The target was small ribosomal subunit protein bS16 from the PVC group.

Target sequence: MVRIRLKRVGGKNEPRFRLVVADIRHQRDGNFIEEVGSYNPVKNERNIRMDRIEYWLSKGAKPSETVQSMINYARKQAGKTDAAAVQPKAEAEKKEEKKEEKKS

Starting nanobody, numbered sequentially along the chain: ELQLVESGGGLVQAGGSLTVSCAASGSGIDIPIMGWSRQAPGKERELVAEIFGDGPIDYADTVKGRFTISRDNAKNTLYLQMNSLKPEDTAMYYCAAHAVPDDEDEPYRYWGQGTQVTVSG

In silico complex, binder last:
Amino acid sequence: MVRIRLKRVGGKNEPRFRLVVADIRHQRDGNFIEEVGSYNPVKNERNIRMDRIEYWLSKGAKPSETVQSMINYARKQAGKTDAAAVQPKAEAEKKEEKKEEKKS
Amino acid sequence: ELQLVESGGGLVQAGGSLTVSCAASGSGIDIPIMGWSRQAPGKERELVAEIFGDGPIDYADTVKGRFTISRDNAKNTLYLQMNSLKPEDTAMYYCAAHAVPDDEDEPYRYWGQGTQVTVSG
Repeated sequence: MVRIRLKRVGGKNEPRFRLVVADIRHQRDGNFIEEVGSYNPVKNERNIRMDRIEYWLSKGAKPSETVQSMINYARKQAGKTDAAAVQPKAEAEKKEEKKEEKKS
Repeated sequence: ELQLVESGGGLVQAGGSLTVSCAASGSGIDIPIMGWSRQAPGKERELVAEIFGDGPIDYADTVKGRFTISRDNAKNTLYLQMNSLKPEDTAMYYCAAHAVPDDEDEPYRYWGQGTQVTVSG
């Protein structure tokens, strides 16, 4: 199973994260397939490669709940342009409340 | 390890205001994302507001302009100020936090027990 998750890379009081795609069966010792972004909540810096995330979602990768929240926010920002509404149908699914399964 | 305790719920008249709060406690935990969700009887839990670090905030369209989320990092406390309340806002309000437990390198989402908000009228 392939997951999209945050991986902490900062110290205890300096939380910084890489957004990584990893196969749960091979991810020992920090191995991952692709880095698809970064997030620093302290400095409010975020670099999200949505094109790569959408690709991996289309291949059945499962985002963690935290990554799903970040994806949902990024999609709302993209859908809020003045241009015609984009139809983001990546409700591939929601969260471990599953409905992933089904949420708006 | 991480504990979230909501408070401030109660009964309020339509058009009124109420603030709910969520105290986060626990050691050694990074909390990059916090938010509020709500669940009305017979309905699924829905996101109300989410704050990413100290920065961007996402509000549900149904509460935008009426609700304000804020976060006091010195007290590890999350607030939701709710104004112009409607009967449709009646629900159990849950605090959520995405936090990294000790000995982990990945955030997990934690929920509080909820606080009931009832809007009459």

Nothing here was measured experimentally; all structures and binding effects are computational predictions.

The starting nanobody served as the first template, the design to beat. The first mutant carried R109K in CDR3, where arginine lay against target E65 and formed a salt bridge with it. Predicted binding was essentially unchanged, and the template stayed. Lysine kept the contact without the bridge, suggesting that this ion pair contributed little.

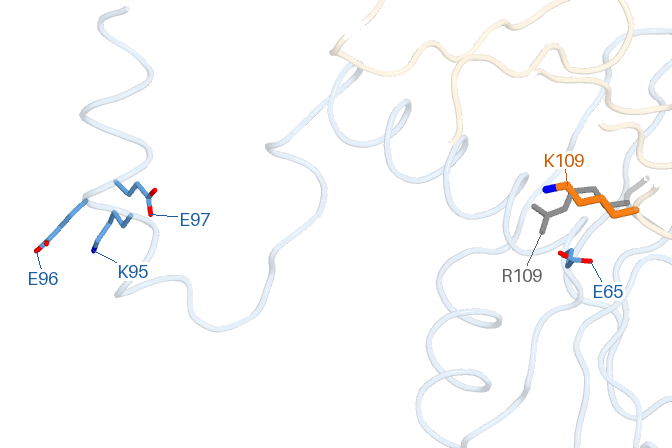
R109K beside target E65, with the old side chain gray, the new one orange and target residues blue. Each close-up shows one of several predicted models, with close polar atoms joined by dashes; only those that persist from model to model count as bonds in the text.

P107F replaced a CDR3 proline nestled against target L6, F17 and T66. Predicted binding was sharply reduced. The nanobody could no longer be placed reliably, so contacts offered no explanation, though phenylalanine may have been too bulky.

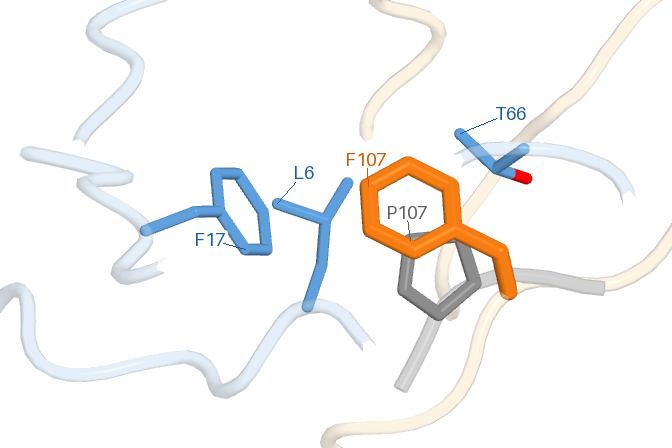
P107F among target L6, F17 and T66.

The next mutant combined P56Y in CDR2, where proline touched target Y73, with D102A in CDR3, where aspartate had no consistent partner. The pair reduced predicted binding. Tyrosine reached target Y73 and K76 and alanine remained free, but the nanobody shifted, separating its F52 from target M70 and its D58 from Y73. Those losses may have outweighed new contacts elsewhere.

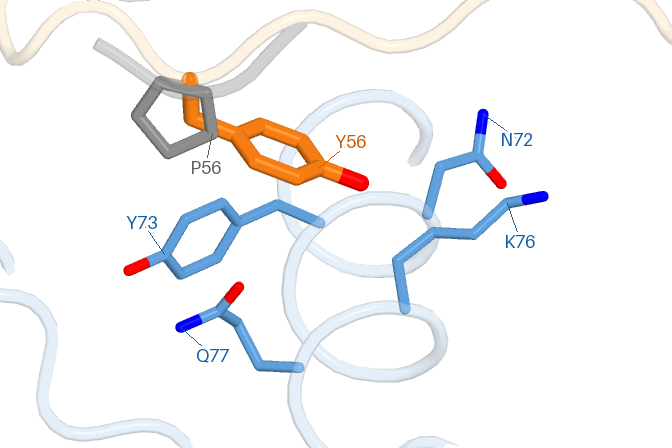
P56Y near target Y73 and K76, with the old binder laid onto the new pose.

P56I exchanged the same proline on target Y73 for a branched aliphatic residue. Predicted binding stayed about level, and the change was not kept. Isoleucine touched both Y73 and target R46, while gains at binder D54 were perhaps offset by losses in CDR1.

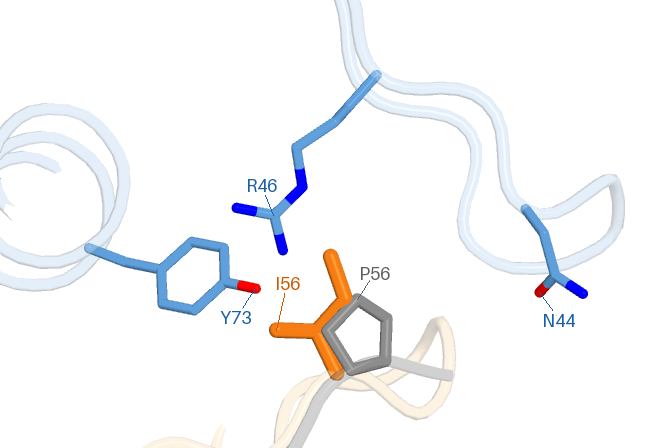
P56I near target N44, R46 and Y73.

F52T and E106W came together. In CDR2, F52 had rested on target S69, M70 and Y73, while E106 in CDR3 had formed salt bridges with target R3 and R5. Predicted binding was greatly reduced, and no dependable pose emerged. Losing either the aromatic surface or the charge pairing could have been responsible.

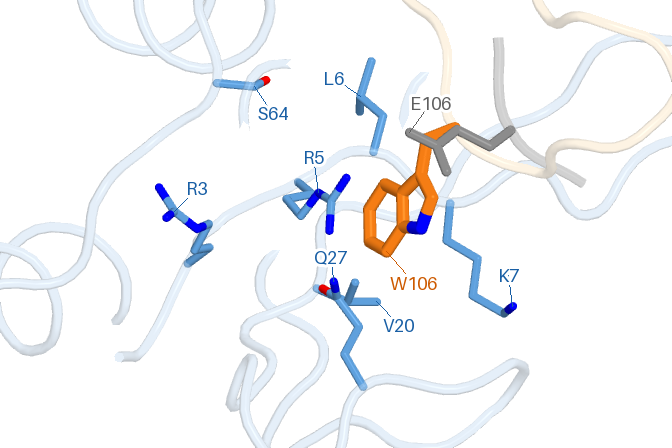
E106W near target R3, R5 and L6.

G53M added a side chain in CDR2, where the glycine backbone had hydrogen-bonded to target Y39. Predicted binding improved, and this mutant became the template. Methionine lay against target P15 and P41, and neighbouring binder D54 now hydrogen-bonded to Y39 and leaned on Y39 and P41. Covering the nonpolar proline rings probably outweighed the contacts lost elsewhere.

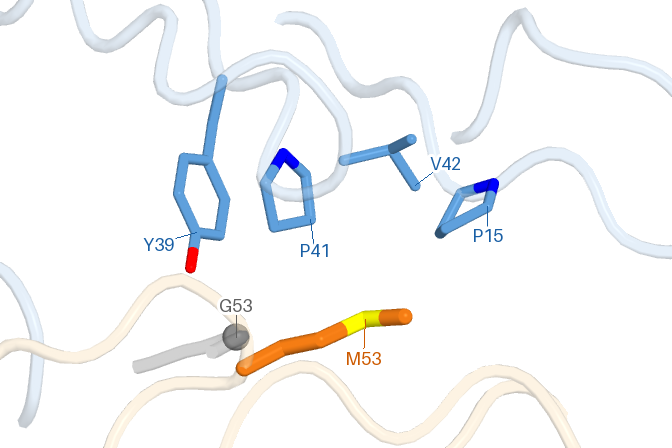
G53M beside target P15, Y39 and P41.

In CDR3, H98P removed a histidine that touched target E65 and T66 and hydrogen-bonded to the latter. The result was a large reduction in predicted binding, with the nanobody's placement left uncertain. Proline lacks histidine's polar ring and may also have distorted the base of the loop.

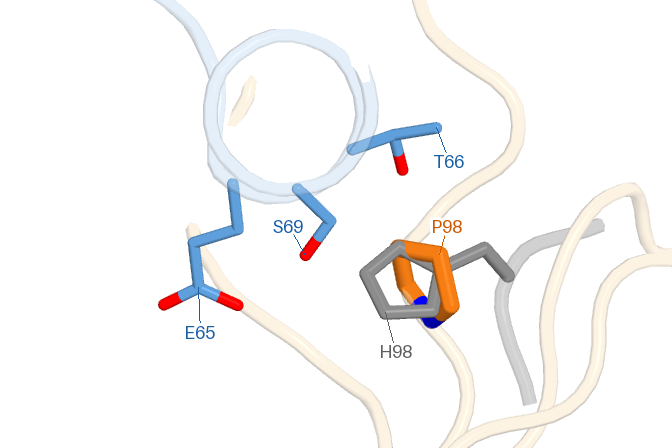
H98P beside target E65, T66 and S69.

D30L and P32L put two leucines into CDR1. The aspartate had paired with target R8 and touched P15, while the proline by now sat on target F17. Together they improved predicted binding, and both joined M53 in the template. L30 covered target P15 and F17, and L32 spanned F17 and P41. Burying this hydrophobic patch was apparently worth more than the salt bridge, although neither change was tested alone.

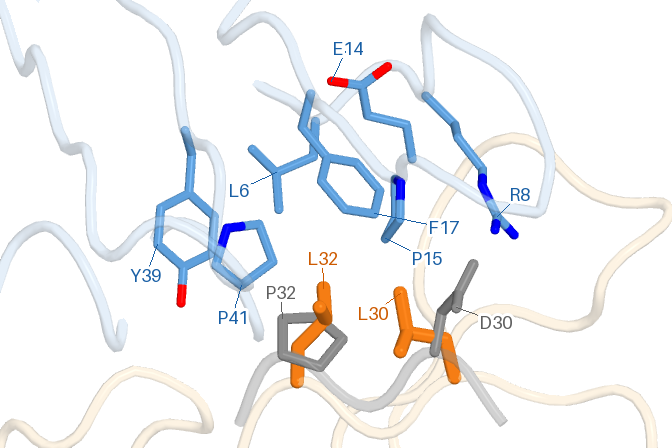
D30L and P32L near target R8, P15, F17 and P41.

D54Y with D105L removed two acids. D54 had hydrogen-bonded to target Y39, touched P41 and N44 and paired with R46; D105 in CDR3 had paired with target R5 and met R8 through packing and a backbone hydrogen bond. Predicted binding was reduced. Tyrosine touched only target V42, leucine kept only the backbone bond, and binder E106 lost its bridge to R5. The target's arginines probably favored acidic partners.

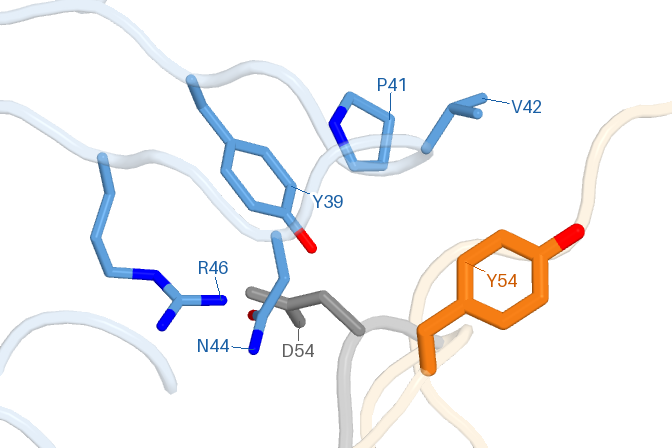
D54Y among target Y39, P41, V42, N44 and R46.

P56Y was then made alone, again replacing the proline against target Y73. This reduced predicted binding. Tyrosine touched target R46 as well as Y73, but binder D54 lost its hydrogen bond to target Y39. Since isoleucine had been tolerated earlier, the larger ring may have disturbed its neighbours.

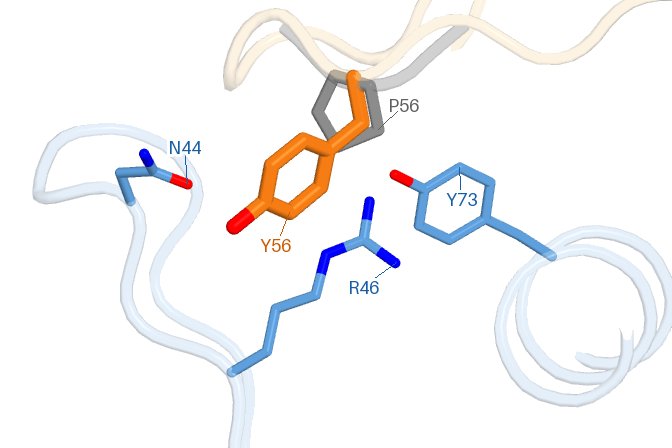
P56Y near target N44, R46 and Y73.

M53G restored glycine where methionine now rested on target P41. Predicted binding fell. Glycine made no lasting contact, and binder D54 let go of target Y39 and P41, mirroring its earlier gains. Methionine therefore seemed both to supply packing and to position its neighbour.

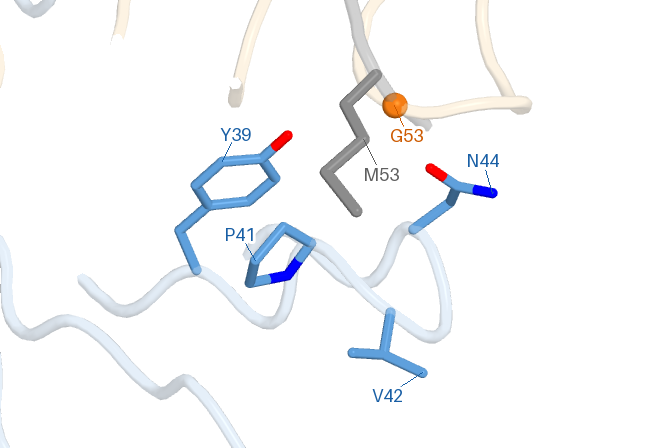
M53G near target Y39 and P41.

F52Q put an amide in place of the ring lying against target R46, S69, M70 and Y73. Predicted binding dropped steeply. Glutamine offered just a hydrogen bond to R46, and binder D58 came away from Y73. A polar bond was evidently poor compensation for broad packing against the target helix.

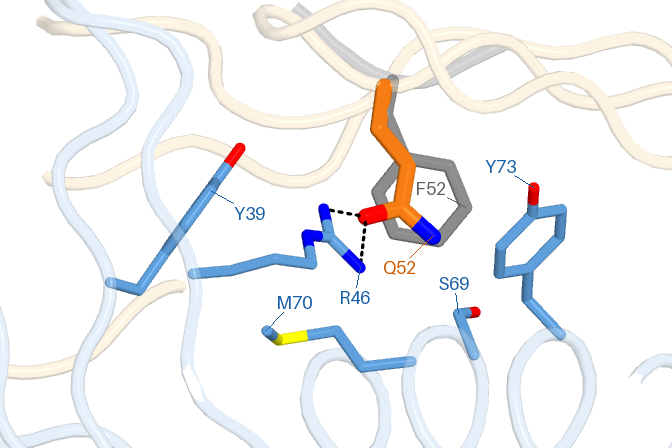
F52Q among target R46, S69, M70 and Y73.

D54P and E106D altered, respectively, the aspartate engaging target Y39, P41, N44 and R46 and the glutamate bridging target R3 and R5. Predicted binding was strongly reduced. Proline retained only N44. The shorter acid touched R5 and hydrogen-bonded to the backbone of target L6 but made neither salt bridge, and binder D105 lost its bridge too. Lost charge pairing in both loops was a plausible cause.

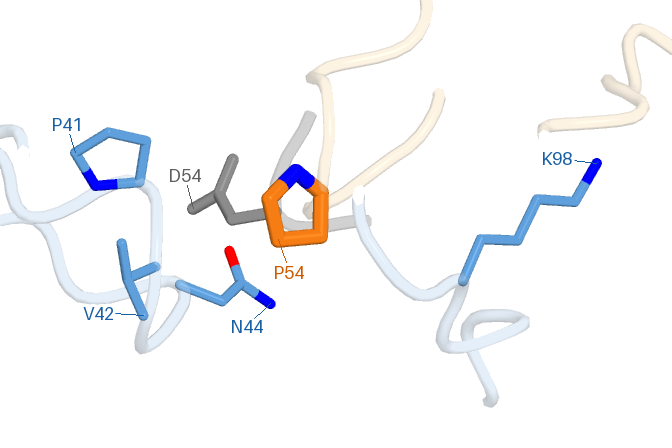
D54P near target P41, V42 and N44, with the old binder laid onto the new pose.

M53E placed a charge at the contact with target P41, while E106R reversed the charge facing target R3 and R5. This mutant showed reduced predicted binding. Glutamate still touched P41, but the new arginine sat close to R5. Repulsion was a likely contributor, though a cost from M53E could not be separated out.

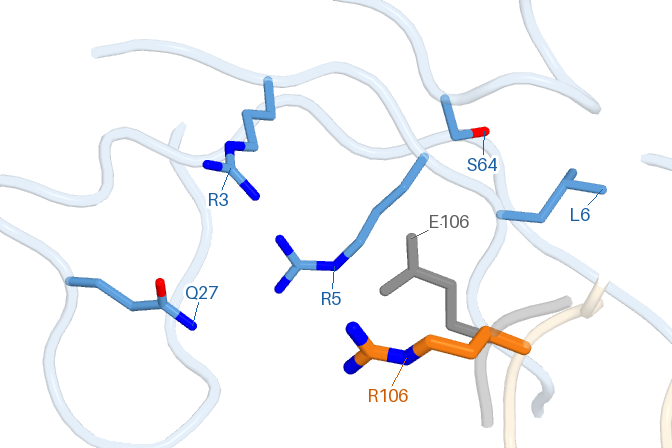
E106R near target R3 and R5.

F52M kept a hydrophobic residue where phenylalanine met target R46, S69, M70 and Y73. Predicted binding was reduced, though less severely than with glutamine. Methionine held only Y73, which binder D58 no longer touched. Hydrophobicity seemed to help, with the broad, flat ring fitting best.

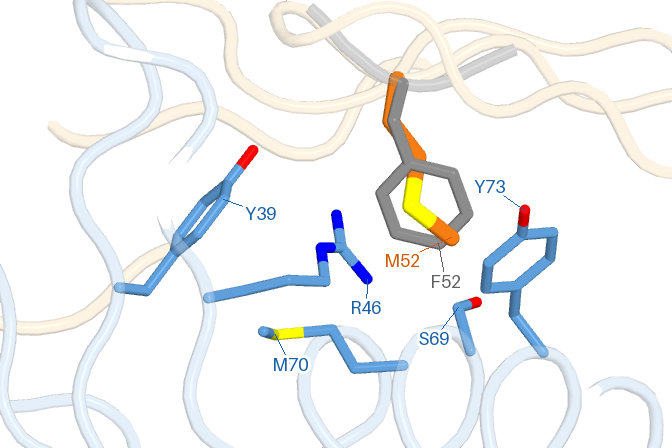
F52M among target R46, S69, M70 and Y73.

Back in CDR1, L32M replaced the leucine spanning target F17 and P41. It greatly reduced predicted binding. Methionine kept F17 but traded P41 for target Y39, and binder H98 lost its hydrogen bond to the backbone of target T66. Leucine's branched shape may have fitted better, but these modest differences hardly explained so large an effect.

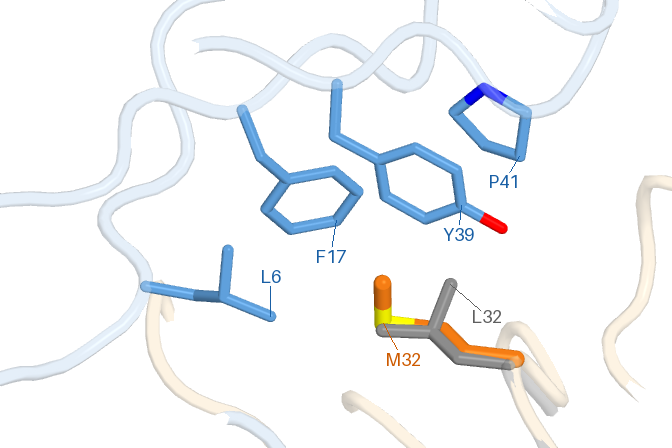
L32M beside target F17, Y39 and P41.

P56Y and P107F put aromatics in place of two prolines, the first touching target Y73 and the second target L6 and T66. Predicted binding was much reduced. Both rings kept those partners, with tyrosine adding target R46 and phenylalanine F17, but binder L32 and V100 lost F17. Phenylalanine may have crowded them out, and each change had already been unfavorable alone.

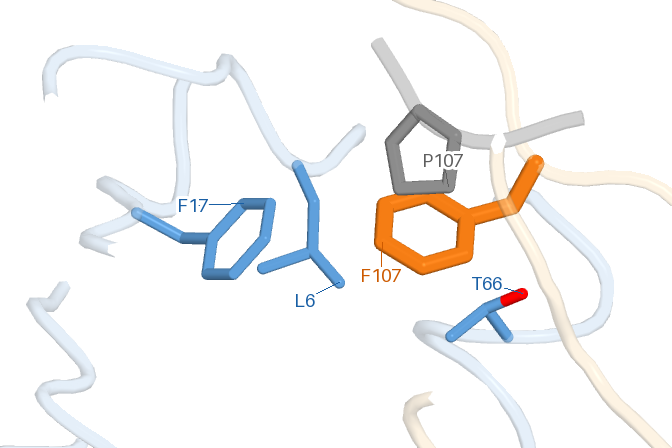
P107F beside target L6, F17 and T66.

H98R lengthened the residue that lay against target E65 and hydrogen-bonded to both the side chain and backbone of T66. A large reduction in predicted binding followed. Arginine bonded instead to target S69 and the E65 backbone, while binder F52 and D58 left target Y73 and binder D105 lost its backbone bond to target R8. Accommodating arginine probably unseated distant parts of the interface.

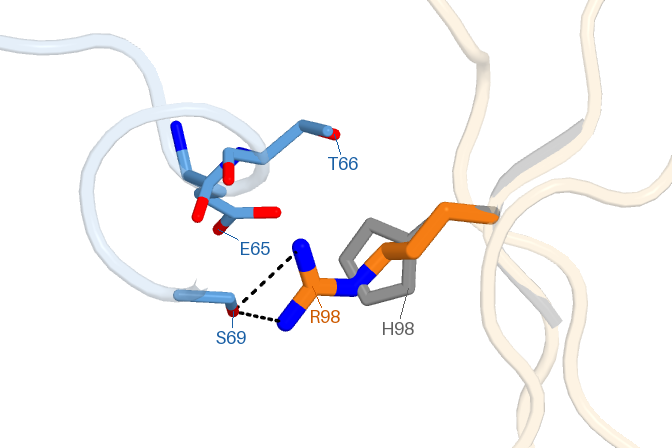
H98R near target E65, T66 and S69, with the old binder laid onto the new pose.

P56Y was also paired with E106D, changing the proline on target Y73 and the glutamate that bridged target R3 and R5. Predicted binding was sharply reduced. Tyrosine again touched target R46 and Y73, aspartate bonded only to the target L6 backbone, and binder D105 lost its bridge to R5. The drop exceeded that of P56Y alone, suggesting that position 106 needed glutamate's reach as well as its charge.

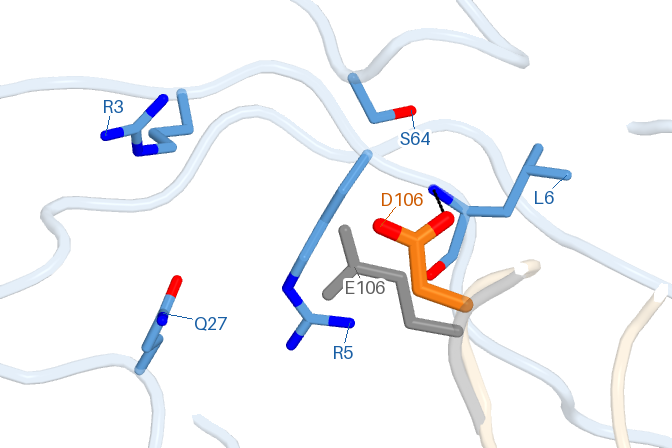
E106D near target R3, R5 and L6.

The best design overall carried D30L, P32L and G53M, with a confidently modelled interface and greatly improved predicted binding over the start.

Final sequence: ELQLVESGGGLVQAGGSLTVSCAASGSGILILIMGWSRQAPGKERELVAEIFMDGPIDYADTVKGRFTISRDNAKNTLYLQMNSLKPEDTAMYYCAAHAVPDDEDEPYRYWGQGTQVTVSG

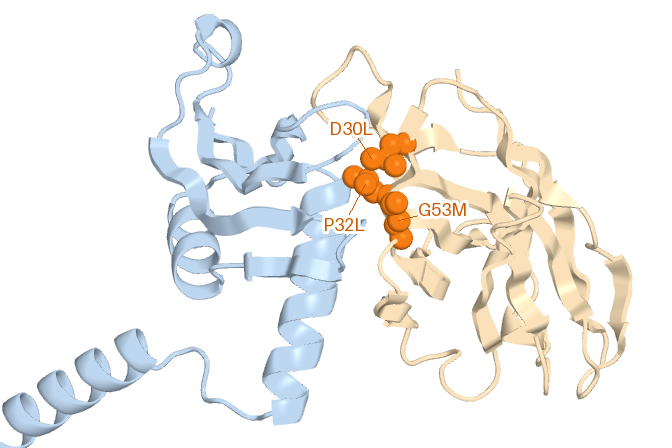
The final complex, with the target pale blue, the binder pale orange and the side chains changed by D30L, P32L and G53M as orange spheres.

The predictions favored a binder that covered the target's nonpolar P15, F17 and P41 with leucines at 30 and 32 and methionine at 53. Along the target helix, they favored phenylalanine at binder position 52 against M70 and Y73, and histidine at 98 bonding to T66, with a compact proline at 107 nearby. Acids suited the target's arginines: glutamate at 106 for R3 and R5, and probably aspartates at 54 and 105 for R46 and R5, although those two were changed only in double mutants. Lysine at 109 and isoleucine at 56 were tolerated without predicted gain. The changes to avoid were aromatics at 56 or 107, methionine at 32, loss of the rings at 52 or 98, and shortening or reversing the charge-bearing side chain at 106. A larger residue often gained contacts of its own while costing its neighbours theirs, so each change had to be judged across the whole interface.